Tuning an antibody Fv against the toxin RelE

Arginine is a demanding partner, with a charged tip that needs water or hydrogen bonds and a hydrocarbon stem that can be buried. This site on the addiction module toxin RelE, from Alphaproteobacteria, sets several arginines beside a helical surface of aromatic rings and alanines, so a binder must accommodate both charge and shape.

Target sequence: MAEVVWSRRALSDLFAIRAYIGQFSPLAAQRMARRLRVAGDSLVNHPDRGRLVTATIRELVVISPYIIRYQITGDRVNVIRIRHAAQL

Starting antibody Fv: VH: QVQLQQSGPRLVRPSQTLSLTCAISGDSVSSRKAFWSWIRQSPSRGLEWLGRTFVAYEGYNDYAVSVKSRITVNPDTSRNQFTLQLNSVTPEDTALYYCARGKPTPLSSLTYFDYWGQGTLVTVSS VL: QSALTQPASVSGSPGQSITISCTGTSSNIDDDDSVSWYQQHPDKAPKVLLYETSKRPSGVSSRFSGSKSGNTASLTISGLQAEDQADYHCSSYDDDGEVVFGGGTKLTVL

Predicted complex (target, then binder):
């Protein structure tokens, strides 16, 4: 893979998570935001390790309670969402 | 109790810049817990989100695609306020403009708007 | 940008329950999207009724409830009162991460 690209929605999700956790702990917020960014960027290596959820969408589930949703298009990994595991 | 007090002109000529100010009391524009947004309302388009600023940490601004080439939202921490600047206005920018506080949610959904300014009706005409 | 579809108007009598729907016209209300609802009386700013689809902020009556199924969210108002006569707007994100609002529903209490 040549690169990992974060969608506008995924960056918004990351900022919202940081703002939410920051209500309780600014340090925990900073740490979680860093972990999520690093985990998403790490998809440049072994991008197919996430679980398939549709024909084209995969999920990386290593940062509980958050799930990184992404797609692979050619030599690019597109991070499209960060969602909370408690949904639905 | 949080209050958002809006100010700015009610009449703007085409091609000029629309500028509105939202003064905050009971909270800080630099809050780690809030996004500060501009939303407008017109009969033809209903409620339209225009953009937001998040001041804490390294800052974050996000703008609606429809206006992103013309909009700036500026926080002012010294006055505890934020402004809307919308360049090159046309009569289609005539609307009731609101500022609003956006609150993040526990399930990583983005914000909901819990406090709104009183609204400023801006008319764009010659 | 995706639109959210609401009925233009609904009506009910005092004491009845009514439901207002909010449907994504694309994939902008799915299993990982939430919806918020706003009430707007004439000449007033919107007021949040629900966030995260079904949660009420402090001070909002338990007569307001919300749910989501598939790409449709619903606001239910039980025990209709005259002061419930207002416009109601839903809000969510589109697939590009922009905040979007439904076109609004005018509720008339007969």
């Amino acid at each position: 893979m040549a690169e990992v690209v974060w969608s506008r929605r995924a960056l918004s999700d990351l900022f919202a998570i940081r703002a939410y956790i920051g209500q309780f702990s600014p340090l925990a917020a900073q740490r979680m935001a860093r972990r999520l960014r690093v985990a998403g960027d790490s998809l440049v290596n072994h991008p197919d390790r996430g679980r398939l959820v549709t024909a084209t969408i995969r999920e990386l589930v290593v940062i509980s309670p958050y799930i990184i949703r992404y797609q692979i298009t050619g030599d690019r990994v597109n991070v499209i969402r960060i969602r909370h595991a408690a949904q639905l | 109790q949080v209050q958002l007090q809006q100010s700015g002109p009610r009449l703007v000529r085409p091609s000029q810049t629309l500028s509105l100010t939202c003064a905050i009391s009971g909270d800080s524009v630099s809050s780690r817990k809030a996004f500060w947004s501009w939303i407008r309302q017109s009969p033809s388009r209903g409620l339209e989100w225009l953009g937001r600023t998040f001041v804490a940490y390294e800052g974050y601004n996000d703008y609606a695609v429809s206006v992103k080439s013309r909009i700036t939202v500026n926080p002012d921490t010294s006055r505890n306020q934020f402004t809307l600047q919308l360049n090159s206005v046309t009569p289609e920018d005539t609307a009731l403009y609101y500022c609003a506080r956006g609150k993040p949610t526990p399930l990583s959904s983005l914000t909901y708007f819990d406090y709104w300014g009183q609204g400023t009706l801006v008319t764009v005409s010659s | 940008q995706s639109a959210l579809t609401q009925p233009a108007s609904v009506s009910g009598s005092p004491g009845q329950s009514i439901t207002i729907s909010c449907t994504g016209t694309s994939s902008n209300i799915d299993d990982d999207d939430s919806v918020s609802w706003y009430q707007q009386h004439p000449d007033k700013a919107p007021k949040v009724l629900l966030y995260e689809t079904s949660k009420r902020p402090s001070g909002v009556s338990s007569r307001f409830s919300g749910s989501k199924s598939g790409n449709t969210a619903s606001l239910t108002i039980s025990g209709l009162q005259a002061e419930d006569q207002a416009d109601y707007h839903c809000s969510s994100y589109d697939d590009d991460g922009e905040v979007v609002f439904g076109g609004g529903t005018k509720l008339t209490v007969l």

All structures and outcomes here are computed, and none has been measured. Binder residues carry H: or L: for the heavy or light chain, and target residues have no prefix. Numbering is sequential along each chain and follows no antibody scheme. The starting Fv is initially the best design so far.

Trial 1 combines H:F54P and L:D95P. H:F54, in CDR-H2, rests against A19, while L:D95, in CDR-L3, only grazes R9. What the pair produces is weaker predicted binding. No reliable pose emerges. Either proline may distort its loop, but their effects cannot be separated.

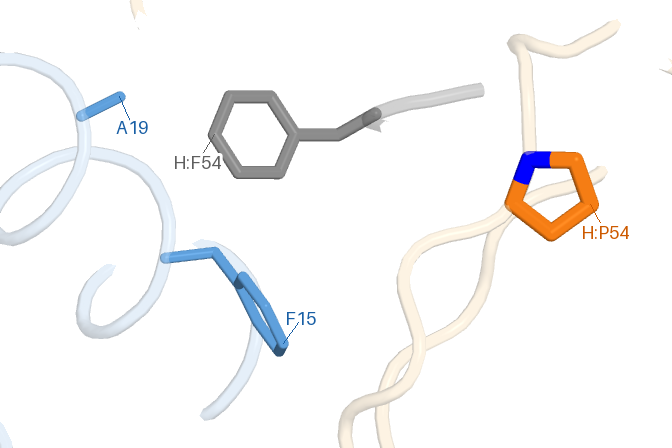
H:F54P near target F15 and A19, laid onto the earlier pose, with the old side chain gray, the new one orange and target residues blue. These views use one predicted model apiece and draw its polar contacts as dashes; the text goes by what most predictions agree on, which may be fewer bonds.

Trial 2 makes H:F54L alone, replacing the same ring beside A19. If tested, it should come out about level with the start, which stays in place. The leucine leans on F15, suggesting that this position can do without an aromatic ring.

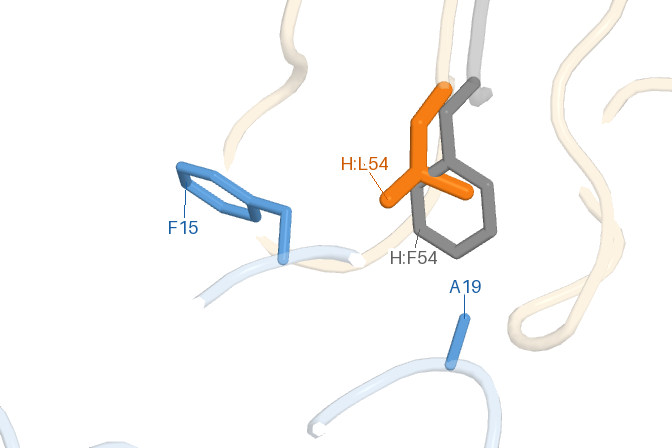
H:F54L with target F15 and A19.

Trial 3 pairs H:F35Y with H:S109N. H:F35, in CDR-H1, covers F15, A16 and A19, and H:S109, in CDR-H3, brushes A16. The variant is expected to keep roughly the same affinity and is not retained. The tyrosine hydrogen bonds to the backbone of F15 and A16, and the asparagine to D13 and the I82 backbone. These bonds may only repay the cost of removing water from the polar groups.

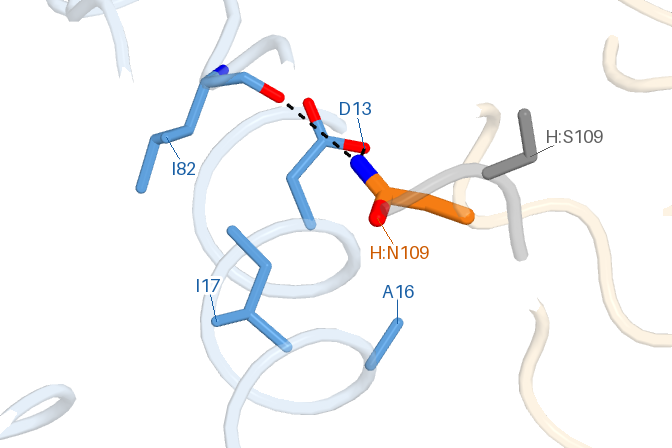
H:S109N with target D13, A16, I17 and I82.

Trial 4 makes L:E98D in CDR-L3, where the glutamate lies along R8 and forms a salt bridge with it. The predicted effect on binding is favorable, and this becomes the best design so far. Aspartate keeps the bridge without the packing. Elsewhere, H:S109 meets D13 and L:D94 loses its backbone hydrogen bond to R9. The shorter acid may hold R8 with less flexibility to give up.

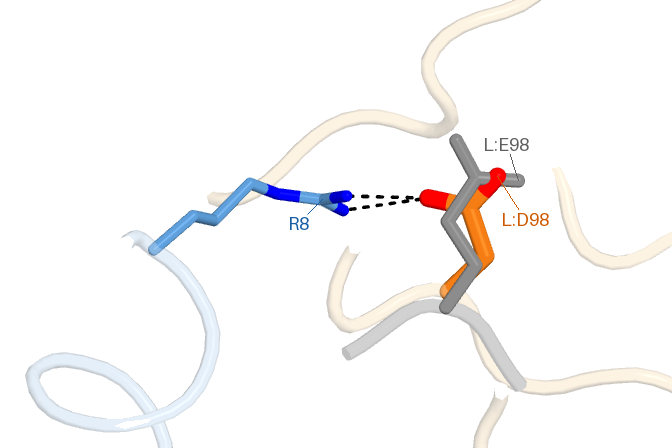
L:E98D with target R8.

Trial 5 introduces L:G97W at a CDR-L3 glycine that skims R8 and R9. The model returns severely impaired binding. It finds no dependable pose, plausibly because an indole cannot fit where the loop passes the arginines.

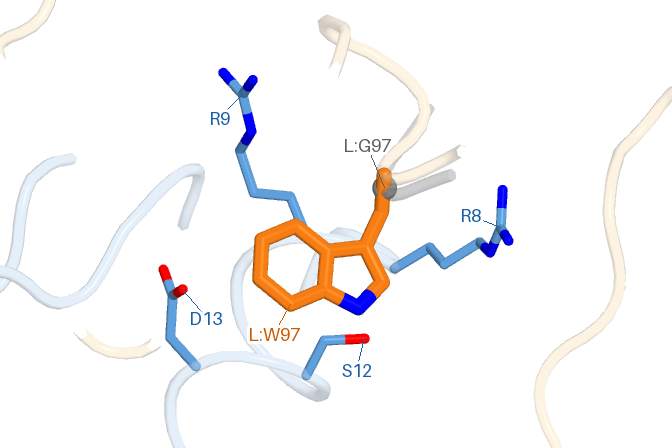
L:G97W with target R8, R9, S12 and D13.

Trial 6 makes H:T105I in CDR-H3, where the threonine has only glancing contact with Y20. With this edit, the binder likely ranks far below the best design so far. Its placement is uncertain, and so slight an original contact does not explain the loss. The hydroxyl may help shape the loop.

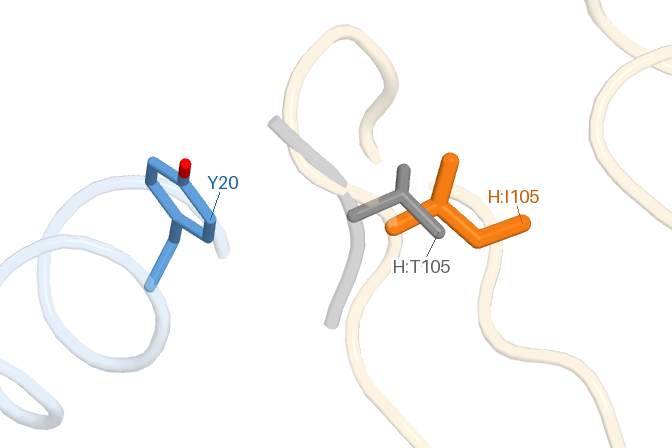
H:T105I with target Y20.

Trial 7 makes H:Y60R, replacing a CDR-H2 ring that sits against F15. The computed result is weaker binding. Arginine still reaches F15, but the H:R52 hydrogen bond to S12, the H:D62 salt bridge to R8 and the L:Y93 contact with R9 disappear. An added positive charge may unsettle this arginine-rich neighborhood.

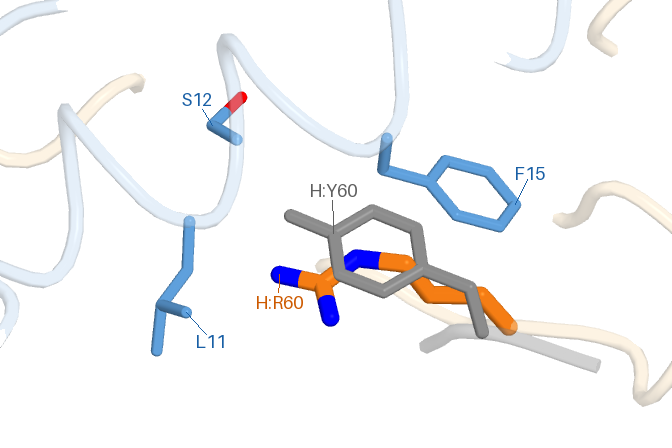
H:Y60R with target L11, S12 and F15.

Trial 8 combines L:Y93L and L:G97F in CDR-L3. The tyrosine lies against R9, and the glycine just reaches R8 and R9. If tested, this pair is expected to finish far behind the best design so far. No convincing pose is found. Crowding at L:97 would agree with trial 5, but the leucine's own effect is unknown.

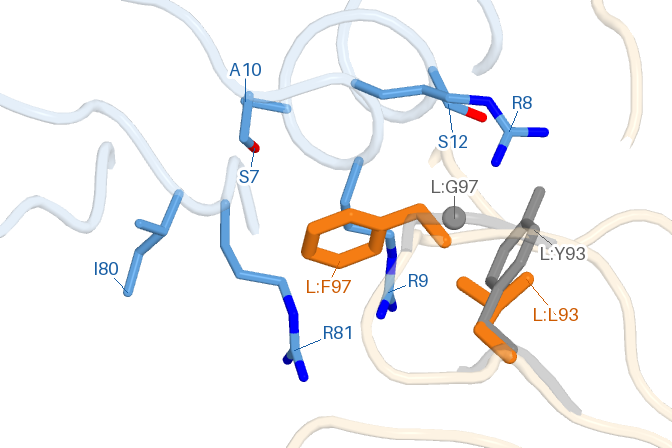
L:G97F and L:Y93L laid onto the earlier pose, near target R8, R9, S12 and R81.

Trial 9 makes L:D30W at a CDR-L1 aspartate with no lasting target contact. The variant is predicted to lose affinity. Tryptophan finds no steady partner either. The R69 salt bridge shifts from L:D32 to L:D31, L:D32 loses a backbone hydrogen bond to Q87, and L:D33 loses its bridge to R9. The original aspartate may help position its acidic neighbors.

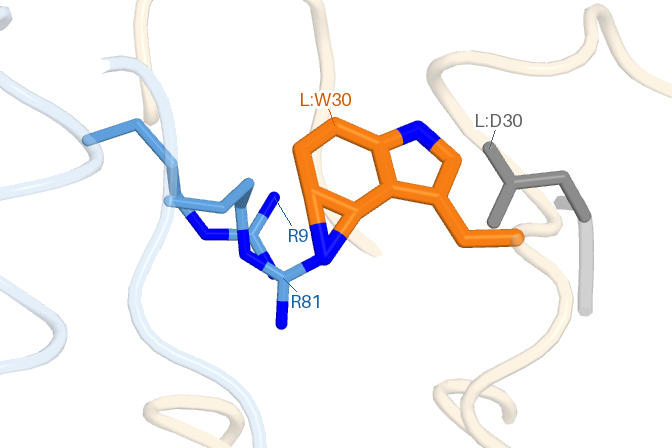
L:D30W with target R9 and R81.

Trial 10 makes L:D32P in the same loop, where the aspartate currently pairs with R69 and R83 and makes a backbone hydrogen bond to Q87. Its modelled effect on binding is unfavorable. Proline holds no stable contact, and L:D33 loses its bridges to R9 and R81, although L:D31 picks up R81. Lost charge and a constrained backbone probably both contribute.

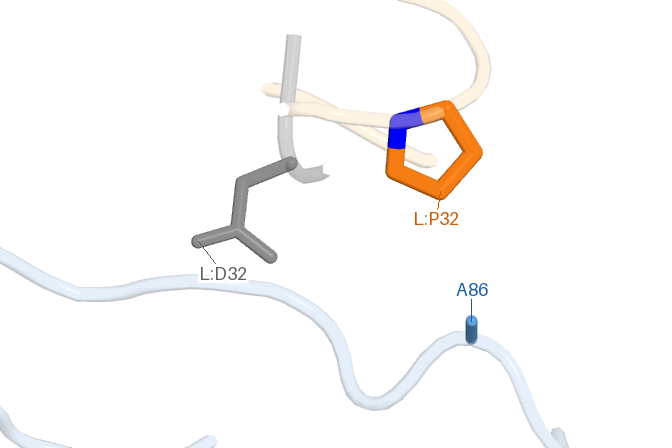
L:D32P near target A86, with the old binder laid onto the new pose.

Trial 11 joins H:F35Y to L:Y93W. The phenylalanine covers F15, A16 and A19, and the light-chain tyrosine contacts R9. The model reports impaired binding. H:Y35 keeps F15 and A19 but loses A16, while L:W93 stays against R9. Extra bulk may fit poorly at either site, and neither edit can be blamed alone.

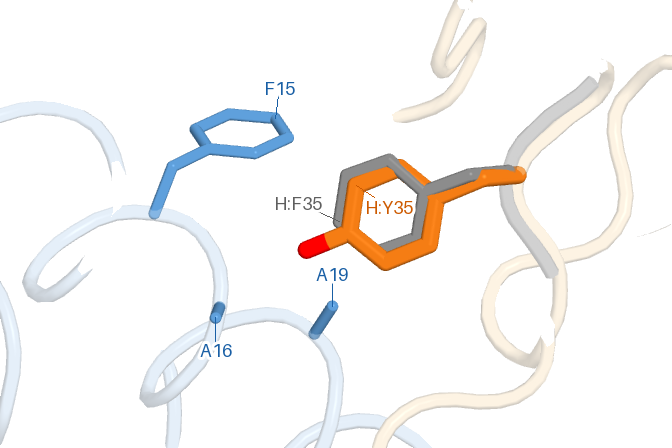
H:F35Y with target F15, A16 and A19.

Trial 12 combines H:F54L and L:Y93V, replacing rings that now touch F15 and A19, and R9, respectively. This binder is predicted to rank above the best design so far, and both edits are carried forward. H:L54 has no steady contact here. L:V93 rests on R9 and adds a backbone hydrogen bond to it, while L:D94 and L:G97 gain backbone bonds to R9 and R8, respectively. A smaller residue at L:93 may let the loop settle closer. H:F54L was about neutral on the starting design, which points toward the valine, although the two could act together.

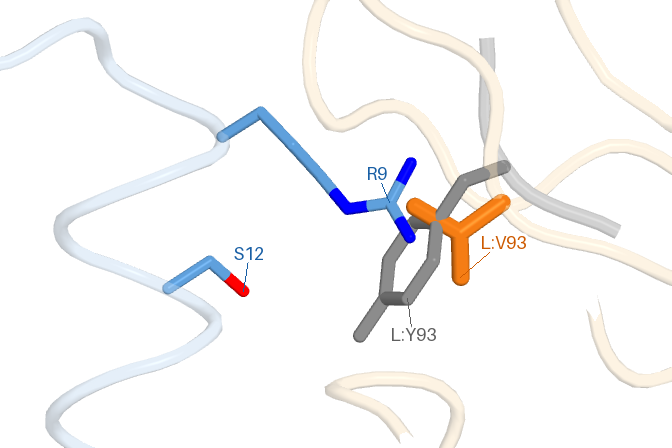
L:Y93V with target R9 and S12.

Trial 13 pairs H:F35L with L:D98Q, changing the ring over F15, A16 and A19 and the acid paired with R8. What these edits produce is much weaker predicted binding. There is no trustworthy pose to inspect. Reduced nonpolar coverage, the missing charge or both could be responsible.

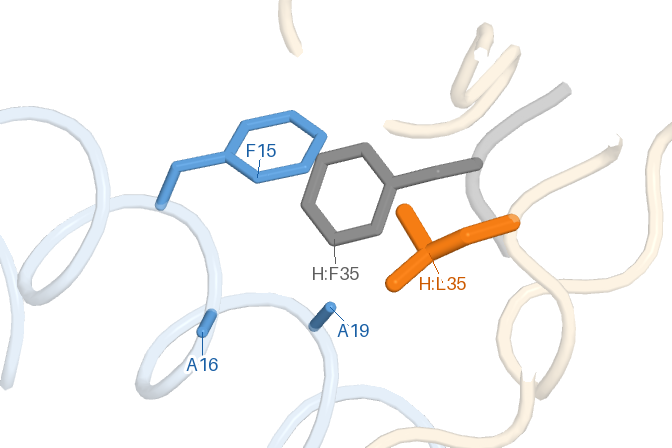
H:F35L with target F15, A16 and A19.

Trial 14 makes L:V93I, where valine touches R9 and makes a backbone hydrogen bond to it. If tested, it is expected to come out ahead, so it becomes the best design so far. Isoleucine keeps the packing but loses that bond, so the contacts do not explain the gain. Its extra carbon may fill space beside R9 while preserving valine's branching next to the backbone.

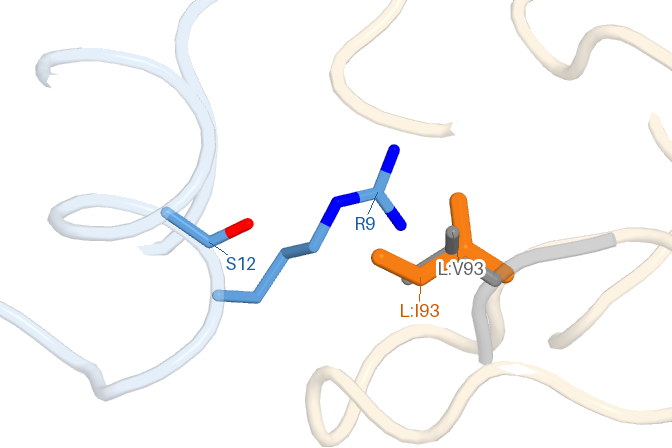
L:V93I with target R9 and S12.

Trial 15 makes L:G97N at the glycine whose backbone now bonds to R8. The variant is predicted to lose a great deal of affinity. Yet asparagine touches R8 and R9 and hydrogen bonds to S12, while L:D32 loses its backbone bond to R81. Together with the aromatic replacements, this suggests that the loop needs glycine's small size or backbone freedom more than added contacts.

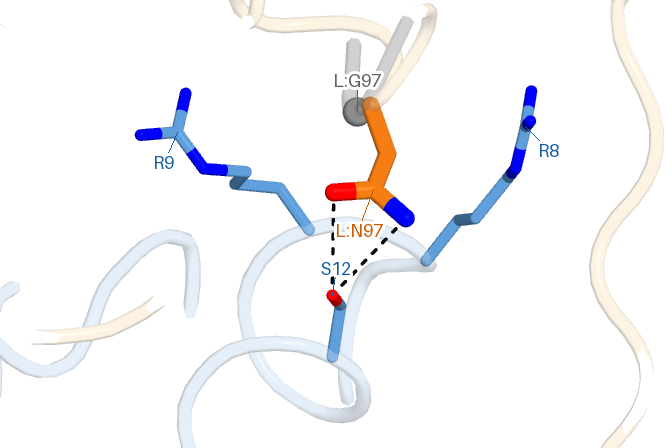
L:G97N with target R8, R9 and S12.

Trial 16 makes L:D32F. Here the aspartate forms salt bridges with R69 and R81, makes a backbone bond to R81 and lies against R83. The computed effect on binding is strongly unfavorable. The variant cannot be placed with confidence. As with proline, removing an acid from this arginine cluster is a likely cause, and the ring may add crowding.

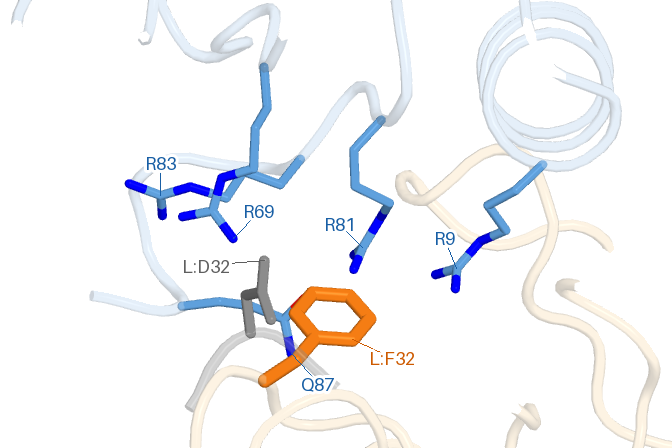
L:D32F laid onto the earlier pose, near target R9, R69, R81, R83 and Q87.

The best design overall comes from trial 14 and differs from the start by H:F54L, L:Y93I and L:E98D. Its predicted binding ranks far above the start's, with moderate confidence in the modelled interface.

Final sequence: VH: QVQLQQSGPRLVRPSQTLSLTCAISGDSVSSRKAFWSWIRQSPSRGLEWLGRTLVAYEGYNDYAVSVKSRITVNPDTSRNQFTLQLNSVTPEDTALYYCARGKPTPLSSLTYFDYWGQGTLVTVSS VL: QSALTQPASVSGSPGQSITISCTGTSSNIDDDDSVSWYQQHPDKAPKVLLYETSKRPSGVSSRFSGSKSGNTASLTISGLQAEDQADYHCSSIDDDGDVVFGGGTKLTVL

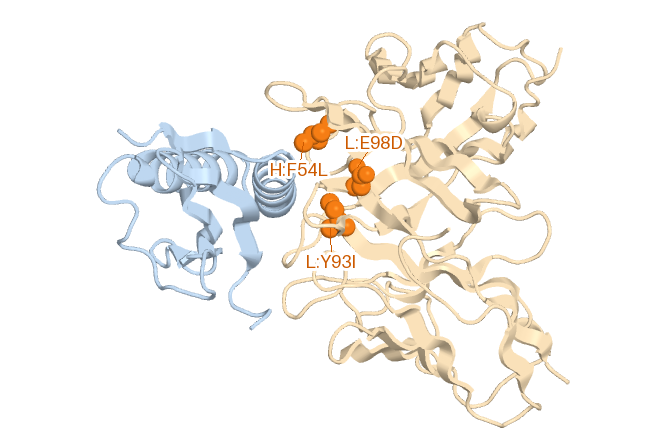
The final complex, with the target pale blue, the binder pale orange and the side chains that differ from the start as orange spheres.

For this target, the predictions favor acids facing the arginines: L:D32 and L:D33 at the strand cluster around R81, and H:D62 and L:D98 at R8, with aspartate preferred to glutamate at L:98. They favor a CDR-L3 whose backbone can bond to R8 and R9, with glycine at L:97 and a branched aliphatic residue, best of those tried isoleucine, at L:93. Along the helix, H:F35 and H:Y60 supply rings against F15, H:54 accepts leucine or phenylalanine, and H:P104 and H:P106 cover Y20. H:R52 and H:S109 add hydrogen bonds around S12.

The predictions argue against a side chain at L:97, removing the acid at L:32 and placing arginine at H:60. They also favor keeping L:D30 and H:T105 despite how little these touch the target, and they do not reliably reward extra hydrogen bonds.